Mutations at the interface of a nanobody with a Paracoccus acyl dehydratase

Target, acyl dehydratase from Paracoccus (possibly a single domain): MSVNYTELATGKYYEELEVGNIYRHAITRTVCEADNLLFSALTYNSAWLHMDEVYSKEQGHPGRLVNSLFTLSLACGVTVADTTLGTTQGNLGFYDVKFTNPVYIGDTLRSETEIVSKRESKSRPHAGIVEFETRSFNQDDKMVLTFRRTGMMLKKNPG

Starting nanobody (VHH): QVQLVESGGGLVQAGGSLRLSCAASGFTDRVWRMEWYRQAPGKEREGLAAIKTKGHGTRYADSVKGRFTISRDNAKNTVYLQMNSLKPEDTAVYYCNVLVSLEPNVYKRYWGQGTQVTVSA

The site centred on the target strand running from G20 to R24. The nanobody's CDR3 lay alongside it, with N105 and Y107 forming main-chain hydrogen bonds to target R24 and I22, respectively. Binder W32, N105 and Y107 rested against target R24, V106 against Y23 and R109 against I22, while binder K108 formed a salt bridge with target E18. Residues were numbered sequentially along each chain, not by an antibody scheme.

All structures and effects on binding were a prediction model's estimates, presumably reasonable but never measured. Each step mutated the running best, initially the starting design.

1. L99→F, L102→V and N105→D, all in CDR3, left the modelled interface about the same and were not kept. Positions 99 and 102 still only grazed target I22 and N21. D105 held the main-chain bond to target R24 but lost its side-chain packing. Elsewhere, binder R59 gained a salt bridge to target D141, so gains and losses may have cancelled.

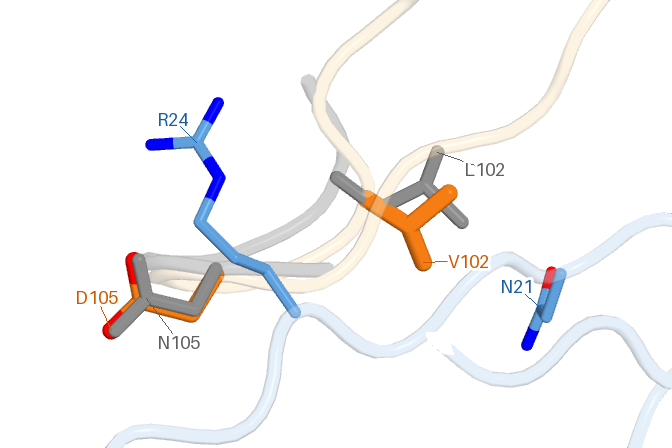
N105→D and L102→V beside target N21 and R24, with old side chains in gray, new ones in orange and target residues in blue. Each close-up shows one of several predicted models, with close polar atoms joined by dashes; the text counts only contacts that most of the models share.

2. With N105→D, Y107→K and R109→Y, the nanobody was far less likely to bind, by the model, and could not be placed reliably. Since D105 had been tolerated in step 1, suspicion fell on the other mutations. Lysine at 107 would replace an aromatic ring with a positive charge beside target R24, a plausible but unisolated cause.

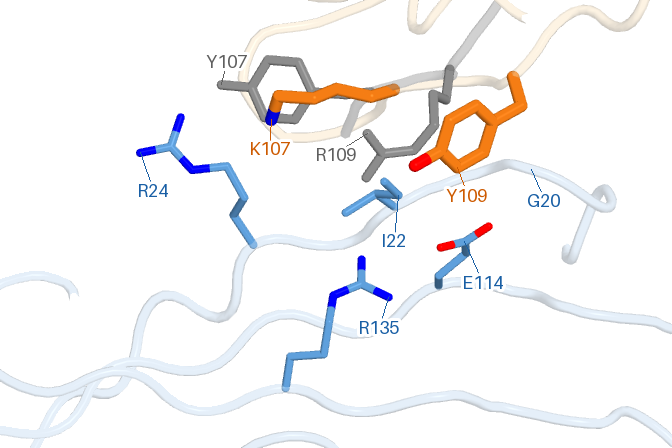
R109→Y and Y107→K with target G20, I22, R24, E114 and R135.

3. N105→S and V106→S made the modelled interface deteriorate sharply. No dependable pose remained for inspection. The original side chains had leaned on target R24 and Y23, and small, polar serines probably covered too little of that surface.

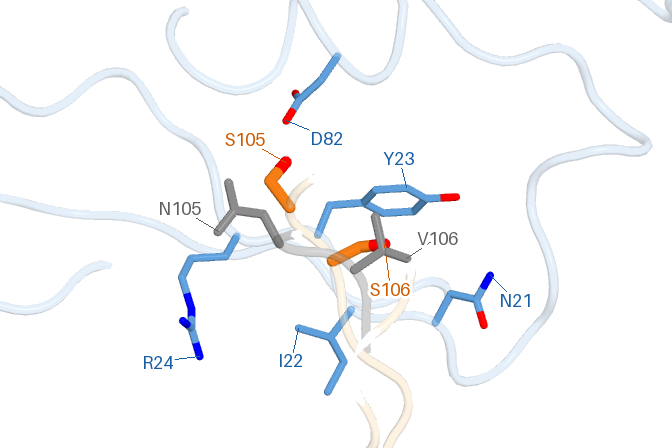
N105→S and V106→S near target N21 to R24 and D82.

4. K108→S and R109→I made little difference to predicted binding, and the starting design remained the running best. S108 gave up the salt bridge to target E18 and the hydrogen bond to the V19 backbone, while I109 still covered target I22. New salt bridges, from binder R59 to target D141 and binder E103 to target K12, may have compensated.

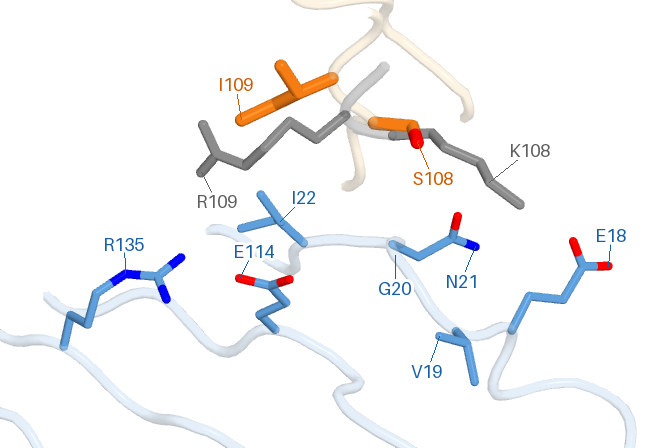
R109→I and K108→S with target E18 to I22, E114 and R135.

5. After N105→Q and K108→Q, the modelled interface was essentially no better or worse, and neither mutation was retained. Q105 reproduced the asparagine's contacts with target R24. Q108 lost the salt bridge but still bonded to the target's V19 backbone, and added packing against G20 and a hydrogen bond to N21. As in step 4, a charge at 108 appeared dispensable.

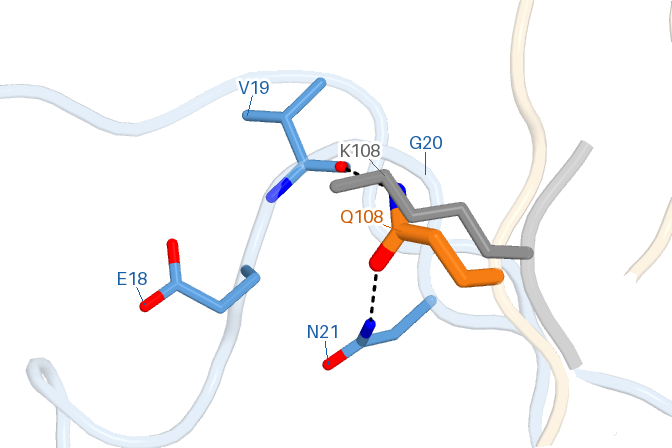
K108→Q beside target E18, V19, G20 and N21.

6. K52→E in CDR2 and P104→R in CDR3 improved the modelled interface greatly, giving a new running best. Neither old residue had touched the target steadily; R104 did not either, and E52 only brushed target R110. However, binder R33 gained a salt bridge to target E112, and L99 took over from R109 against target I22. Reversing the charge near R110 may have eased repulsion, although the effect of each mutation was not separated.

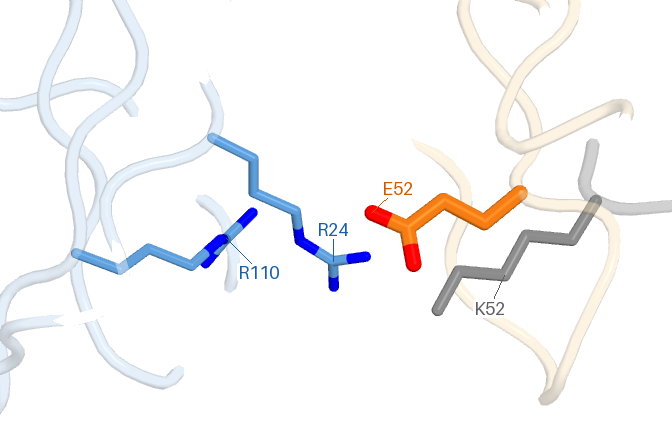
K52→E with target R24 and R110.

7. L99→I and Y107→F made the nanobody more likely to bind, by the model, and both were carried forward. I99 still lay against target I22, and F107 kept the main-chain bond to I22 and the packing against R24. The gains were nearby: binder N105 hydrogen-bonded to target R24, K108 bonded to the V19 backbone, and R109 returned to I22. These conservative changes perhaps let CDR3 sit more snugly along the strand.

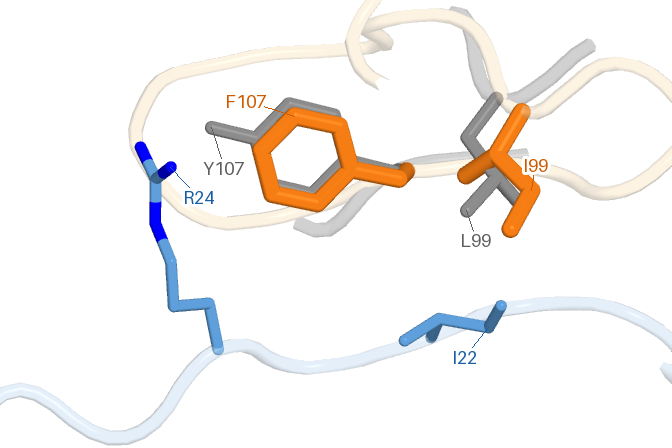
Y107→F and L99→I beside target I22 and R24.

8. Under N105→L and F107→Y, the modelled interface deteriorated. L105 touched target R24 and A26, but its nonpolar side chain could not make the asparagine's hydrogen bond to R24. Y107 made the same contacts as phenylalanine. Binder R59 also left target F137, and K108 lost its bond to V19. Either the missing polar group at 105 or the restored hydroxyl at 107 could have contributed.

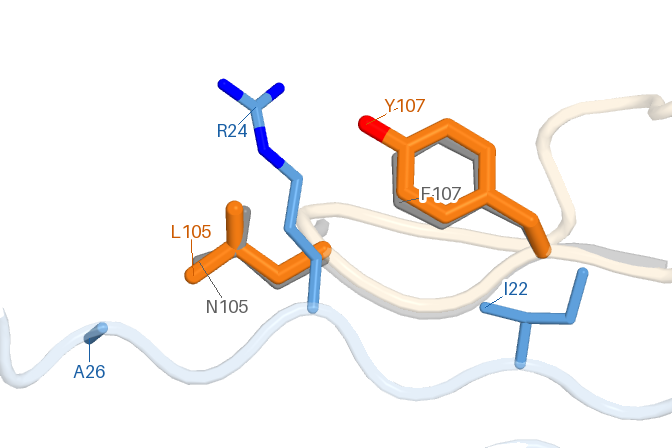
N105→L and F107→Y with target I22, R24 and A26.

9. L102→V, N105→Y and R109→Q left the design less likely to bind, by the model. V102 lost a marginal contact with target N21, and Y105 retained only the main-chain bond to R24. Q109 stayed against target I22 but exchanged the arginine's salt bridge to E114 for a hydrogen bond. Poorer anchoring at both ends of the paired segment was a possible explanation.

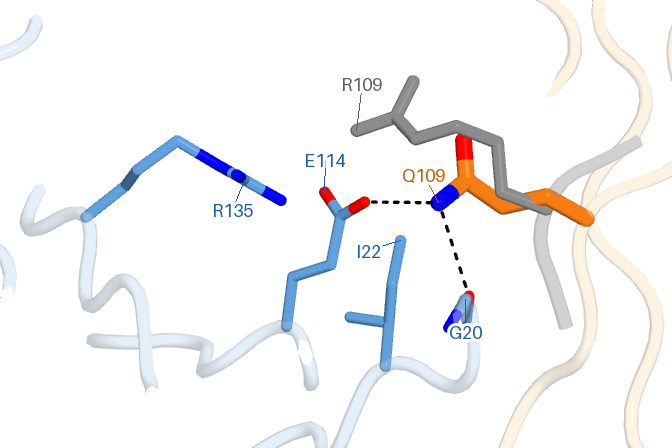
R109→Q among target G20, I22, E114 and R135.

10. E52→R and K108→R caused the modelled interface to deteriorate. R108 preserved the lysine's contacts and added packing against target G20 and N21, so it seemed the less likely cause. R52 lost touch with target R110, binder R33 lost its salt bridge to E112, and W32 came away from R24. Together with step 6, this suggested that a positive charge at 52 suited this arginine-rich surface poorly.

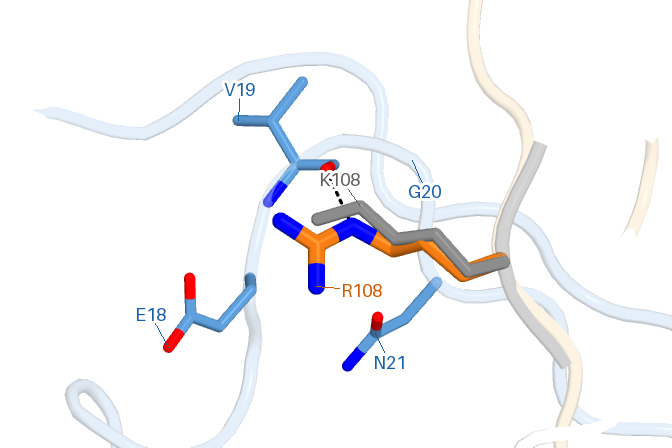
K108→R beside target E18, V19, G20 and N21.

11. The combination of I99→T, N105→D and F107→P was far less likely to bind, by the model, which found no trustworthy arrangement for the complex. Proline lacks an amide hydrogen and fits poorly in paired strands, so it probably disrupted the main-chain pairing with target I22. Threonine also offered I22 less hydrophobic surface than isoleucine had.

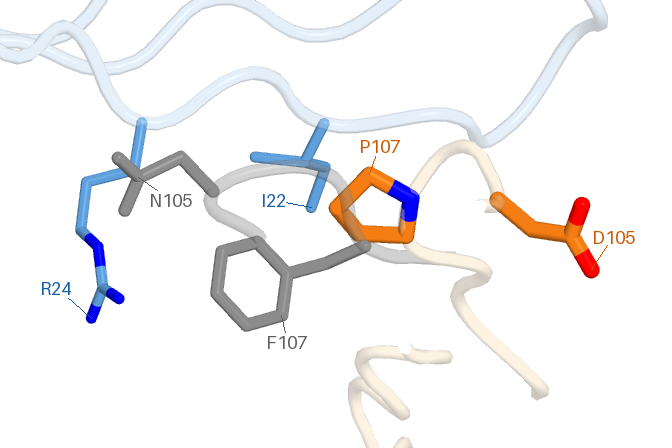
F107→P and N105→D laid onto the earlier design's pose, with target I22 and R24.

12. D29→Q in CDR1, with S101→E and V106→L in CDR3, improved the modelled interface, and this variant became the running best. Positions 29 and 101 had no stable target contact before or after. The longer leucine kept the valine's contact with target Y23 and also reached N21, while binder R59 settled against target D141 and K108 against G20. Fuller packing at 106 was the most direct explanation, though the added and removed charges could have mattered.

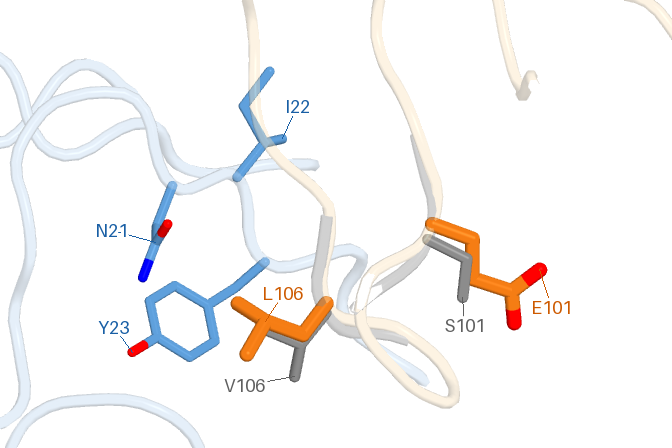
V106→L and S101→E with target N21, I22 and Y23.

13. I99→P and R109→G brought a large deterioration in the modelled interface. Both old side chains had covered target I22; P99 now scarcely reached it, and G109 kept only a main-chain bond to G20, forfeiting the salt bridge to E114. Binder N105 and K108 lost hydrogen bonds as well. Uncovering I22, along with altered backbone flexibility, probably loosened the loop.

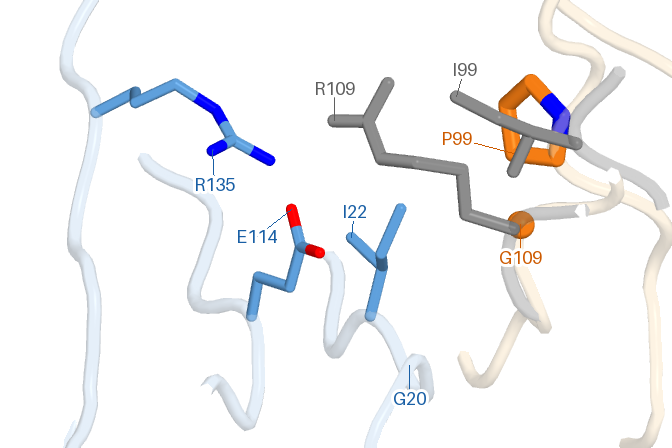
R109→G and I99→P near target G20, I22, E114 and R135.

14. With L106→G, F107→Y and R109→K, binding became much less likely, by the model. Y107 and K109 preserved their predecessors' contacts, including the salt bridge from 109 to target E114. Glycine, however, lost the packing against target N21 and Y23, and binder N105 lost its side-chain bond to R24. As in step 3, removing the hydrophobic side chain at 106 was the leading suspect.

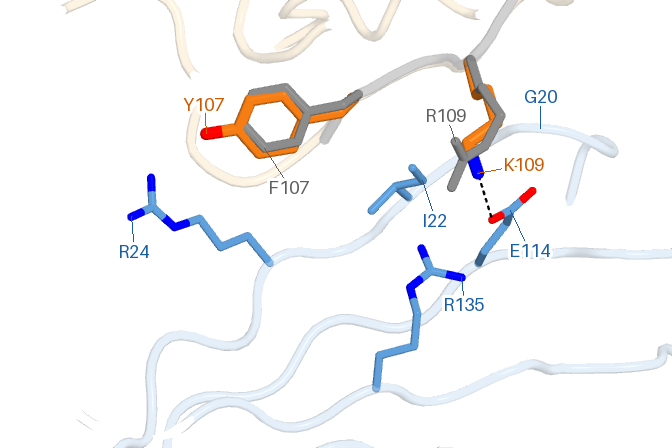
R109→K and F107→Y with target G20, I22, R24, E114 and R135.

15. N105→R and F107→L left predicted binding about level, and the running best stood. R105 kept the main-chain pairing, added a hydrogen bond to the target's R24 backbone, touched A26 and formed a salt bridge with D82. L107 covered target I22 and R24 as the ring had, suggesting that aromaticity was not essential. Binder R109 slipped off I22, which may have offset the gains.

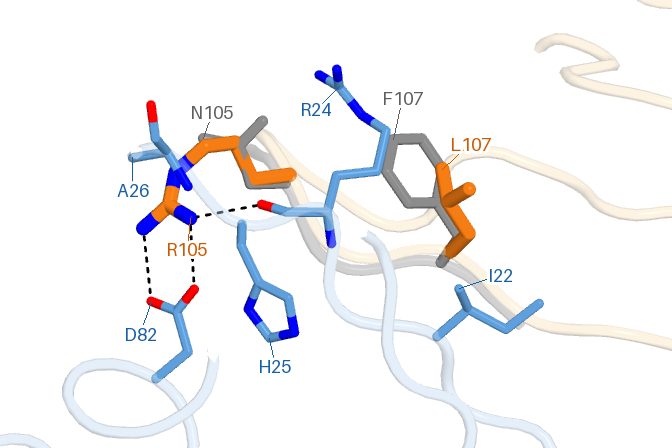
N105→R and F107→L among target I22, R24, H25, A26 and D82.

16. Following L106→V, F107→S and K108→Y, the modelled interface deteriorated markedly. V106 no longer reached target N21, and Y108 traded the bond to V19 for contact with N21. S107 kept its main-chain bond but stopped packing against target I22 and R24, and the side chain of binder N105 also left R24. Because valine at 106 and several residues at 108 had been tolerated, the loss of bulk at 107 was the likeliest cause.

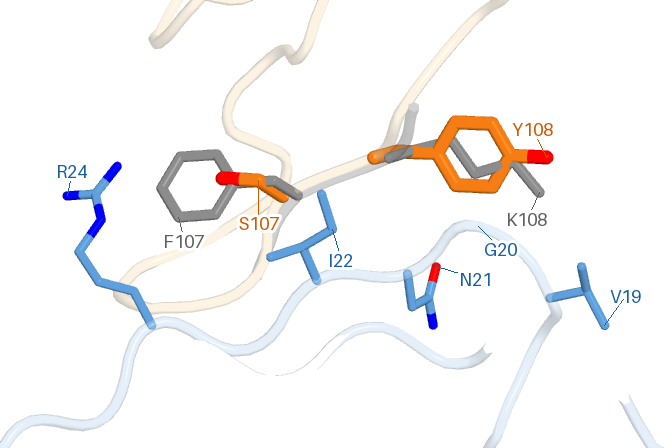
F107→S and K108→Y beside target V19 to I22 and R24.

The best design overall came from step 12. It carried D29→Q, K52→E, L99→I, S101→E, P104→R, V106→L and Y107→F, and was far more likely to bind than the starting design, by the model, with a confidently predicted interface.

Final sequence: QVQLVESGGGLVQAGGSLRLSCAASGFTQRVWRMEWYRQAPGKEREGLAAIETKGHGTRYADSVKGRFTISRDNAKNTVYLQMNSLKPEDTAVYYCNVIVELERNLFKRYWGQGTQVTVSA

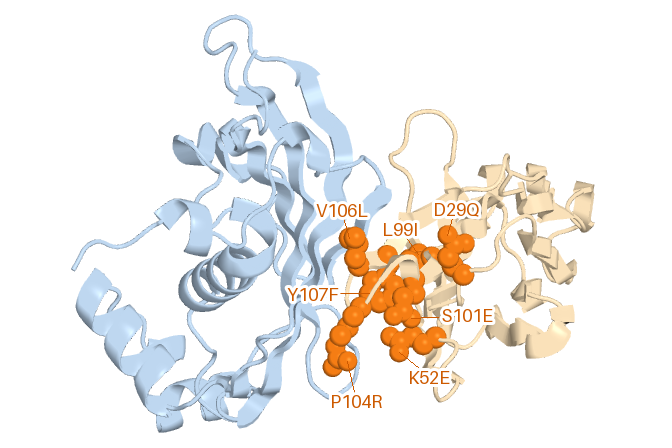
The whole final complex, with the target in pale blue, the binder in pale orange and side chains that differ from the start as orange spheres.

Against this target, the predictions favored a CDR3 paired along the exposed strand, with main-chain bonds from binder 105, 107 and 109 to target R24, I22 and G20. They favored hydrophobic side chains over that pairing: isoleucine at 99 against I22, leucine at 106 across N21 and Y23, and phenylalanine or leucine at 107 across I22 and R24. Position 105 did best with a hydrogen-bonding side chain such as asparagine or arginine. Arginine suited 109, where it covered I22 and reached E114, whereas 108 tolerated neutral polar residues.

Beyond the strand, the predictions favored glutamate over a basic residue at binder 52, along with salt bridges from binder R33 and R59 to target E112 and D141. They disfavored serine or glycine at 106, serine, lysine or proline at 107, and uncovering I22 at both 99 and 109. Because every step combined mutations, these preferences for individual positions remained inferences.